The target is a cupin type-2 domain-containing protein from an Acidobacteriota bacterium.

Target sequence: MTPQEIRASALDSNQIGSSGLPGVHTKVVFGDPSRPNFYTILLFVSPHTTIQAHSHRDDRIATVVSGEWHFGYGDHFDAKSLKTLPPGSVYSEPGGIGHNHFARTDAEAVIVEISGYGPTDTHYFDARNDPKSRESK

Starting nanobody, numbered sequentially along the chain: QVQLQESGGGLVQAGGSLRLSCAASGSDFILLPAGWYRQAPGKLRELVAAIAFSGFAYYADSVKGRFTISRDNAKNTVYLQMNSLKAEDTAVYYCNAAVLRGLDVERYWGQGTQVTVSS

Here is the predicted structure of the unmutated complex.
């Protein structure tokens, strides 16, 4: 399957944690991320997508399934601190408001598997970066 | 399509051990999170253990410390090692897994394997 085919298919699927951010789609593959249970989701991230610094209430473990994921910890997106994570890479997303992280894709779409014990949420460090707070003309 | 085949069930005395396997077969897929569920007569089906593609595992309180879930991604197989079995563990055990095909996620159930623990 080509990157274009992956991108097109992913755009048809929206789940908890992906609403309103173009280029990021979430699909639940196990459990219910809104409930206090083990859950697993997939993130489908289109090429050339920047995800601003945000946190989740729960501790999460992530694995890069395909593509090259550029990931960093911090309160503000910083391209210099991004680490390139190839497929098979495993990393953690510590829970809590003070534990922010950010990411970017380049030319290639990326699929990331994320597991945790719900309920999960998404809180942007800078509220102006929350896709739900944006207004279009 | 993809099929899940459970094996390893049977009759065992209390305190004994069994190892269940769930092998996924088919073409052009990635086996994502998988889990073992069980259903005893007259009871609702309950989650026993689950394991993510990463190997991150979850266990129901009733089996924690006695059961171990693991996976071999090269063989598309998930295992449930059941130790210190009790009569309460008697049930039909079902494998459930999510499968990624391109960008589509599909869910599959196995047909189940009987585990019977005699006292």
């Amino acid at each position: 399957m080509t990157p274009q085919e992956i991108r097109a298919s992913a755009l048809d699927s929206n789940q908890i944690g992906s609403s309103g951010l173009p280029g990021v789609h979430t699909k639940v593959v196990f459990g219910d991320p809104s409930r206090p249970n083990f859950y697993t989701i997939l993130l489908f991230v289109s090429p050339h997508t920047t995800i601003q610094a945000h946190s989740h209430r729960d501790d999460r473990i992530a694995t890069v399934v395909s593509g090259e994921w550029h990931f960093g910890y911090g309160d503000h997106f910083d391209a210099k601190s991004l680490k390139t994570l190839p497929p098979g890479s495993v990393y953690s997303e510590p829970g809590g408001i003070g534990h922010n992280h950010f990411a970017r894709t380049d030319a290639e779409a990326v699929i990331v598997e994320i597991s945790g014990y719900g309920p999960t949420d998404t809180h942007y460090f800078d509220a102006r970066n929350d896709p739900k707070s944006r207004e279009s003309k | 399509q993809v099929q899940l085949q459970e094996s390893g069930g049977g009759l065992v005395q209390a305190g004994g051990s069994l190892r269940l396997s769930c092998a996924a077969s088919g073409s052009d897929f990635i086996l994502l999170p998988a889990g073992w569920y069980r259903q005893a007569p007259g009871k609702l089906r309950e989650l026993v253990a689950a394991i993510a593609f990463s190997g991150f595992a979850y266990y129901a309180d009733s089996v924690k410390g006695r059961f171990t879930i693991s996976r071999d991604n090269a063989k598309n197989t998930v295992y449930l090692q059941m130790n210190s079995l009790k009569a309460e563990d008697t049930a039909v055990y079902y494998c459930n897994a999510a499968v990624l095909r391109g960008l589509d996620v599909e869910r599959y159930w196995g047909q189940g394997t009987q585990v019977t623990v005699s006292s």

Nothing here has been assayed; all structures and all effects on binding are a model's predictions.

What does Ser54→His/Phe56→Ile do in the binder's CDR2?

Prediction: Computed binding goes down. In the parent sequence, Ser54 only grazes the target, while Phe56 rests against target Phe38, Ile61 and Ser115. The variant cannot be placed reliably. Histidine may crowd its site, or isoleucine may lack the ring's reach, but the two effects cannot be separated.

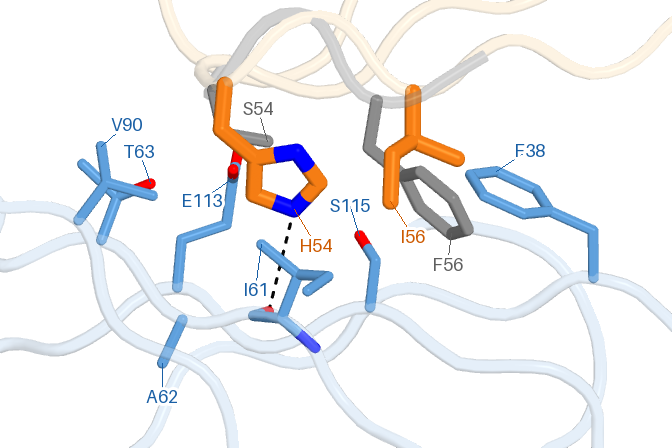
Ser54→His/Phe56→Ile near target Phe38, Ile61, Thr63 and Ser115, with old side chains gray, new ones orange and target residues blue. Only one of the repeated predictions is pictured each time, with dashes for its possible hydrogen bonds; only those that persist from model to model count as bonds in the text.

How does Leu100→Pro/Asp104→Gly fare in CDR3?

Prediction: It scores below the parent sequence. Leu100 brushes target Leu42, Phe44, Val65 and Ile111, and Asp104 has no lasting contact, so lost contacts explain little. Proline restricts a backbone and glycine loosens it, so a reshaped loop could be why the modelled binding mode becomes uncertain.

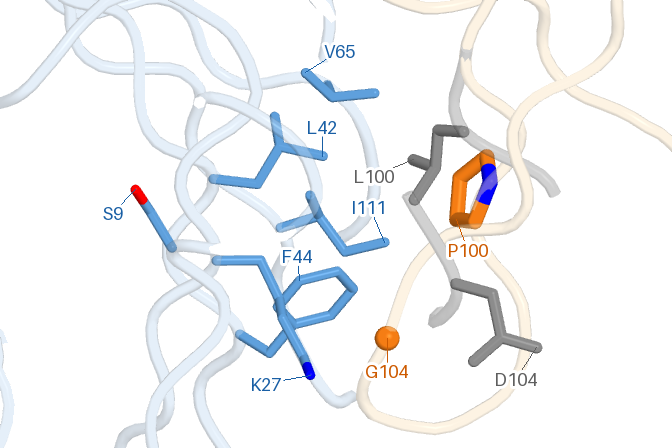
Leu100→Pro/Asp104→Gly, with target Lys27, Leu42, Phe44, Val65 and Ile111.

What happens with Leu32→Gly/Phe56→Asn, spanning CDR1 and CDR2?

Prediction: The pair is strongly deleterious, and no dependable complex emerges. Glycine removes the side chain that meets target Leu42, while asparagine puts a polar amide where a ring meets target Phe38 and Ile61. Either loss of nonpolar surface could matter.

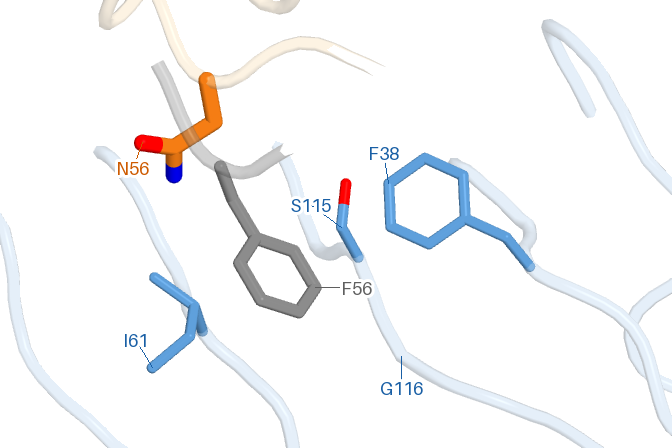
Phe56→Asn, with target Phe38, Ile61, Ser115 and Gly116.

And Leu32→His/Asp104→Glu, in CDR1 and CDR3?

Prediction: Computed binding goes down sharply, with no trustworthy placement on the target. Glutamate keeps the charge at a position without stable contacts. Suspicion therefore falls on histidine, whose polar ring may fit poorly beside target Leu42, though it is not tested alone.

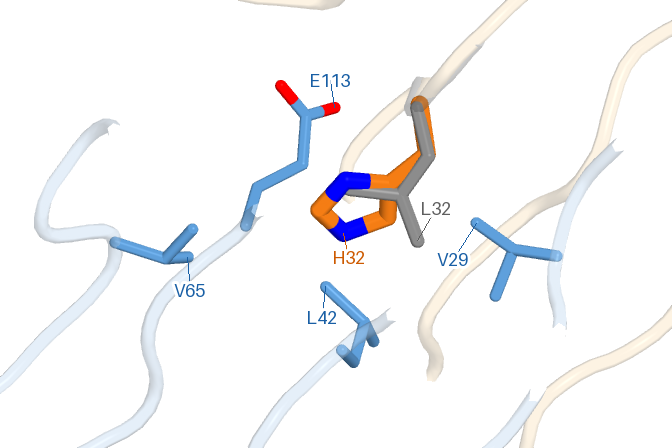
Leu32→His laid onto the parent sequence's pose, with target Val29, Leu42, Val65 and Glu113.

What follows from Pro33→Val in CDR1?

Prediction: This design scores far above the starting nanobody and becomes the parent sequence. Pro33 lies against target Val29, Phe30 and Thr40. Val33 touches Phe30, Phe38 and Thr40, and its backbone hydrogen-bonds to target Glu113. Unlike proline, valine has a backbone NH to donate, so it plausibly adds a polar anchor while remaining compact and hydrophobic. Binder Leu103 also gains contact with target Glu5.

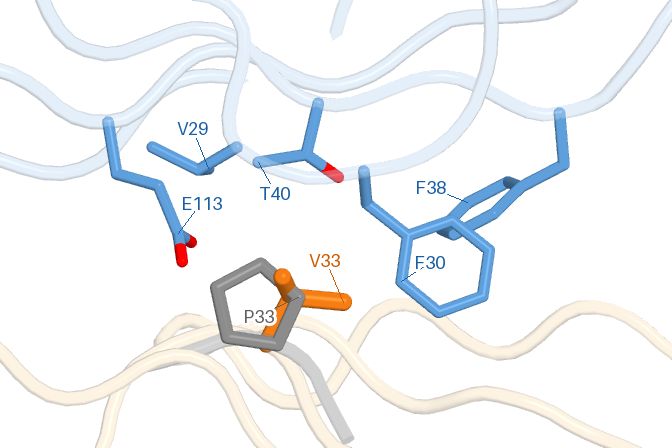
Pro33→Val, with target Val29, Phe30, Phe38, Thr40 and Glu113.

How does CDR2 respond to Ala50→Tyr?

Prediction: Computed binding goes down steeply. The methyl of Ala50 sits against target Phe30 and Phe38, and with tyrosine the model finds no convincing arrangement. Those target rings probably leave too little room for a large side chain.

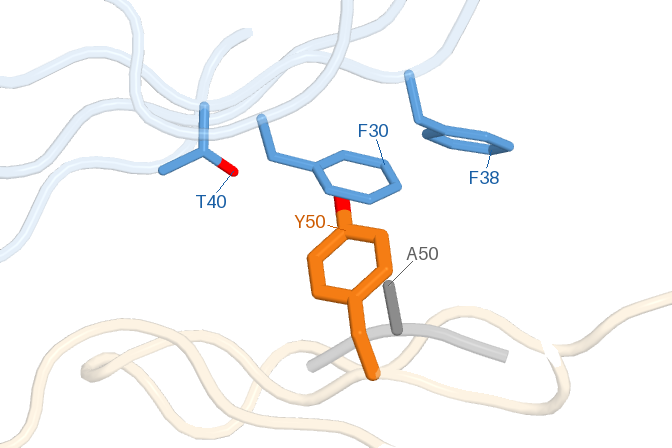
Ala50→Tyr, with target Phe30, Phe38 and Thr40.

What about Tyr58→Lys, further along CDR2?

Prediction: The substitution is strongly deleterious. Tyr58 contacts target Phe38 and Tyr117, whereas lysine retains only Phe38. Binder Ser54 gains a backbone hydrogen bond to target Glu113, but Val33 loses its own, along with its contact with target Thr40, and binder Ala50 parts from Phe38. A flexible, charged chain seems a poor replacement for a ring beside these aromatic residues.

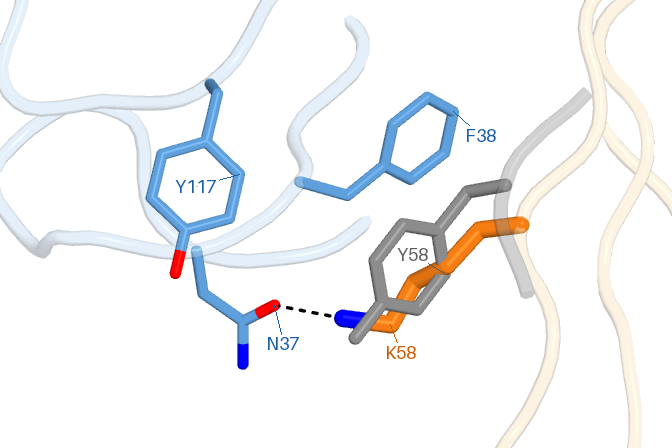
Tyr58→Lys, with target Asn37, Phe38 and Tyr117.

What is the effect of Ser54→Asn in CDR2?

Prediction: The design scores far below the parent sequence. Asparagine keeps serine's contact with target Val90 and adds a hydrogen bond to target Thr63. Elsewhere, binder Leu103 trades target Glu5 for Ile111, binder Ile30 loses target Val65, and binder Leu100 loses target Phe44. The larger side chain may shift the whole nanobody, costing more than the new bond returns.

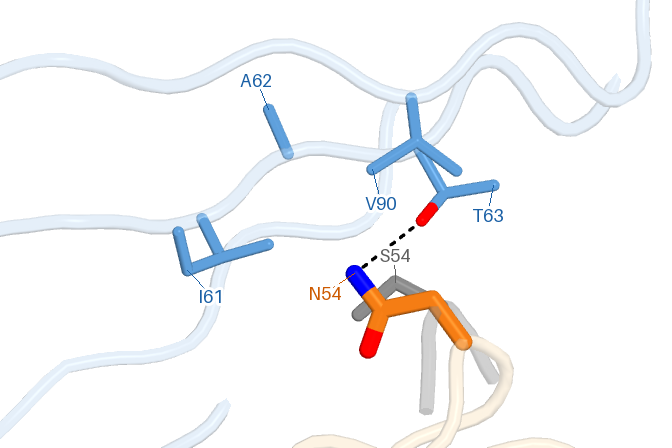
Ser54→Asn, with target Ile61, Ala62, Thr63 and Val90.

Where does Ala50→Leu/Ser54→Val, both in CDR2, leave the design?

Prediction: Computed binding goes down a long way, and the complex cannot be modelled with confidence. Ala50 faces target Phe30 and Phe38, and Ser54 faces target Val90. Nonpolar replacements suit those neighbors chemically, but both are bulkier. Crowding at either site would agree with the earlier substitutions there.

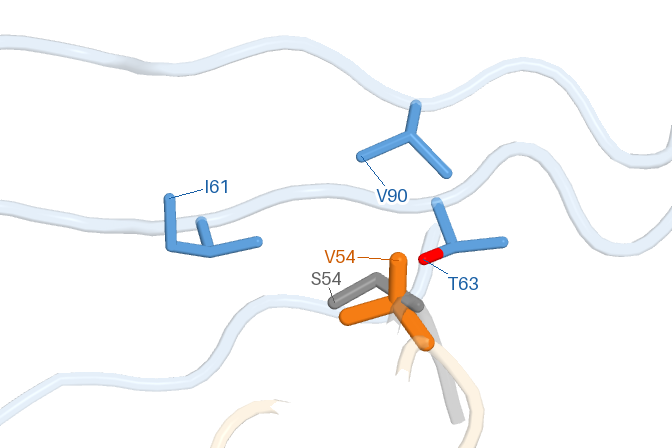
Ser54→Val, with target Ile61, Thr63 and Val90.

What does Tyr58→His bring to CDR2?

Prediction: It is beneficial, and His58 joins Val33 in the parent sequence. Histidine preserves tyrosine's contacts with target Phe38 and Tyr117 and adds a hydrogen bond to Tyr117. Binder Phe56 also reaches Tyr117, although binder Ala98 loses its contact with target Val29. Taken with the lysine result, this suggests that the site favors a flat ring, especially one with a well-placed polar atom.

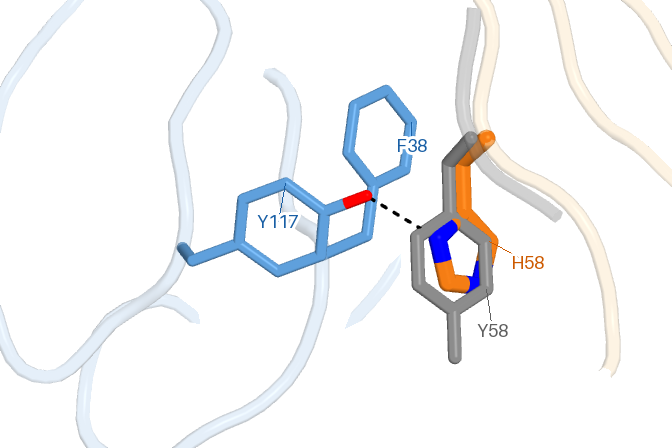
Tyr58→His, with target Phe38 and Tyr117.

How does Leu32→Phe/Leu103→Thr, in CDR1 and CDR3, compare?

Prediction: It scores far below the parent sequence. Phe32 keeps leucine's contacts with target Leu42 and Val65 and extends to Glu113, while Thr103 only skims target Phe44, which Leu103 lies against. In CDR2, Phe53 loses target Val65 and Ser54 loses target Val90. The new ring may displace that loop, or the shorter threonine may weaken CDR3's hold, or both.

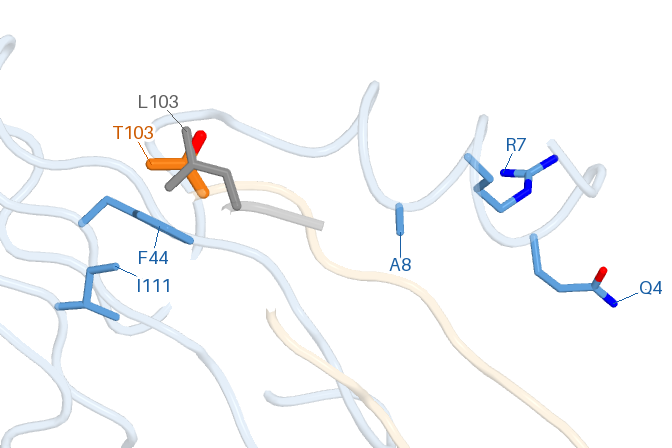
Leu103→Thr, with target Gln4, Arg7, Ala8, Phe44 and Ile111.

What comes of Phe53→Leu/Phe56→Met in CDR2?

Prediction: Computed binding goes up, and both substitutions enter the parent sequence. Leu53 gives up target Val65 but keeps the contact with Thr63 and the backbone hydrogen bond to Glu113. Met56 retains target Phe38, Ile61 and Tyr117 and adds Ser115 and Gly116. Long and unbranched, methionine may follow this surface better than a rigid ring, or the shorter isoleucine and asparagine tried earlier. Still, the gain can only be credited to the pair.

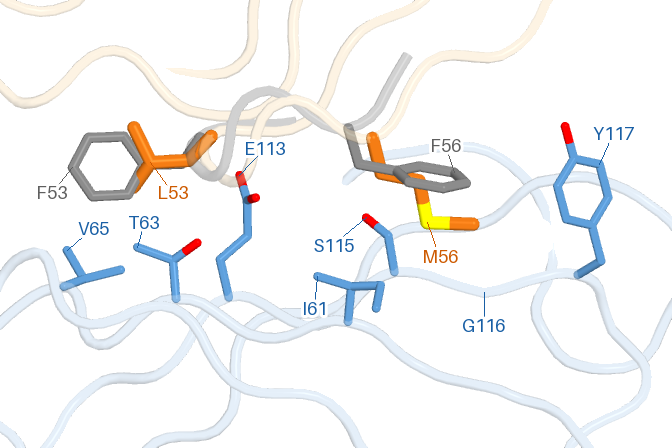
Phe53→Leu/Phe56→Met, with target Ile61, Thr63, Val65, Glu113, Ser115, Gly116 and Tyr117.

What does Ala98→Ile/Leu103→Ser do in CDR3?

Prediction: The pair is about neutral and is not carried forward. Where Ala98 only grazes target Val29, isoleucine settles against Val29 and Phe30. Ser103 exchanges leucine's contacts with target Met1, Glu5 and Phe44 for a backbone hydrogen bond to target Lys27. Other contacts shift too, including loss of the bond from binder Val33 to target Glu113. Gains and losses appear to cancel, so leucine at 103 is not indispensable in this setting.

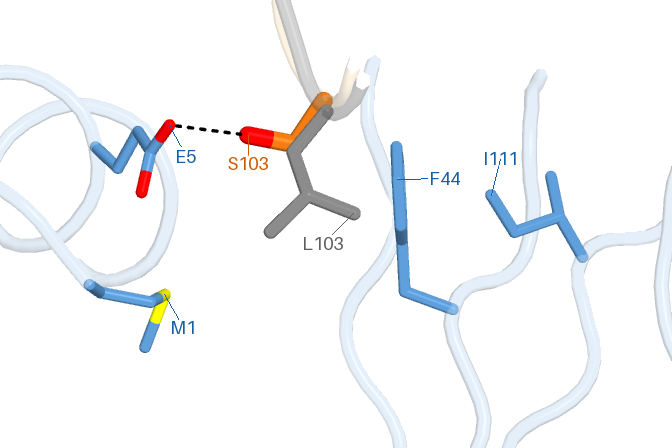
Leu103→Ser, with target Met1, Glu5, Phe44 and Ile111.

How does CDR1 take Leu32→Thr?

Prediction: Computed binding stays roughly level, and the parent sequence keeps leucine. Threonine holds target Leu42 but loses Val65. Binder Ala98 and Val105 gain contacts with target Val29 and Leu42, respectively, while binder Arg107 loses its hydrogen bond to the Val29 backbone. A modest branched side chain seems sufficient here, whereas designs carrying glycine or a ring all score far below their parents.

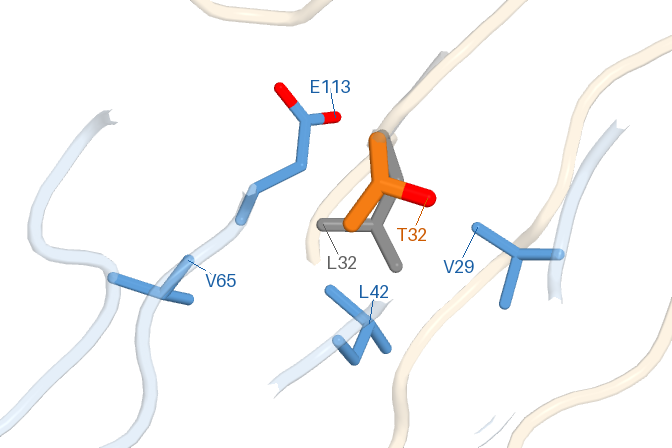
Leu32→Thr, with target Val29, Leu42, Val65 and Glu113.

What about Ala57→Asn in CDR2?

Prediction: It is essentially neutral and is not adopted. Alanine is at the fringe of target Tyr117, and asparagine only brushes Tyr117 and Phe38. Binder Ser54 loses target Val90 with little apparent cost. Position 57 probably lies too far out to contribute much.

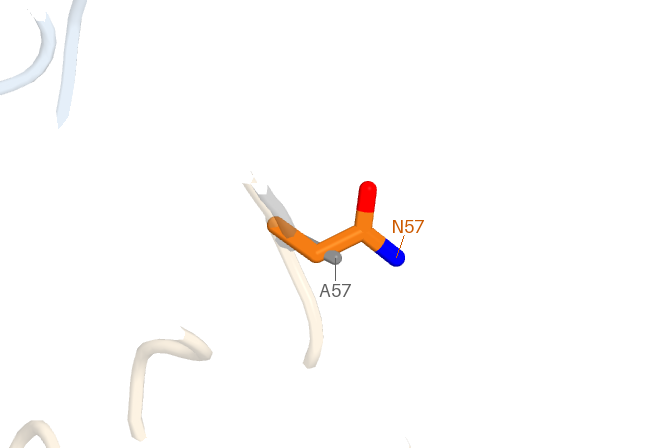
Ala57→Asn, with no target residue close enough to be drawn.

What does Leu100→Ile do in CDR3?

Prediction: It scores about the same as the parent sequence, which stays unchanged. Isoleucine keeps leucine's contact with target Ile111 and adds Phe44, and binder Val105 gains target Leu42. The extra contacts bring no clear computed benefit, perhaps because the two isomers offer much the same hydrophobic surface.

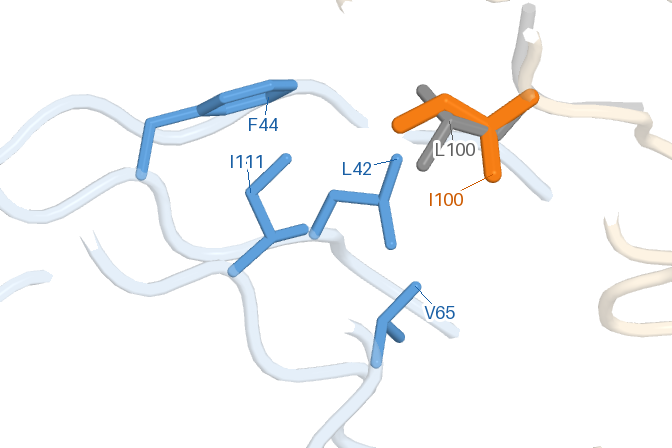
Leu100→Ile, with target Leu42, Phe44, Val65 and Ile111.

The best design overall carries Pro33→Val/Phe53→Leu/Phe56→Met/Tyr58→His. It has a confidently modelled interface and scores far above the starting nanobody in predicted binding.

Final sequence: QVQLQESGGGLVQAGGSLRLSCAASGSDFILLVAGWYRQAPGKLRELVAAIALSGMAHYADSVKGRFTISRDNAKNTVYLQMNSLKAEDTAVYYCNAAVLRGLDVERYWGQGTQVTVSS

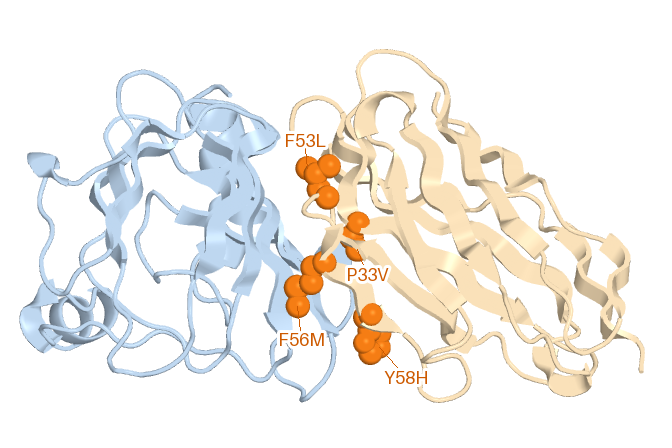
The whole final complex, with the target pale blue, the binder pale orange and side chains that differ from the start as orange spheres.

What, then, does this target want from a binder? The predictions favor close-fitting, mostly nonpolar side chains across its strands, anchored by hydrogen bonds. Binder Val33, Leu47 and Ala50 gather around target Phe30, and the backbones at binder positions 33 and 53 bond to target Glu113. Position 33 appears to need a compact residue with a free backbone NH. Around target Phe38 and Tyr117, the preference is for a hydrogen-bonding ring at 58 and flexible methionine at 56, the latter tested together with leucine at 53.

Position 32 suits a modest branched residue against target Leu42, and position 100 accepts leucine or isoleucine against target Ile111. Binder Leu103 meets target Met1, Glu5 and Phe44, while binder Val105 and Arg107 engage target Val29.

The predictions argue against enlarging binder Ala50 or Ser54, against lysine at 58 and against keeping proline at 33. With less certainty, because they appear only in pairs, they also disfavor glycine or rings at 32, isoleucine or asparagine at 56, proline at 100 and threonine at 103. An added contact is most promising when the rest of the interface stays in place.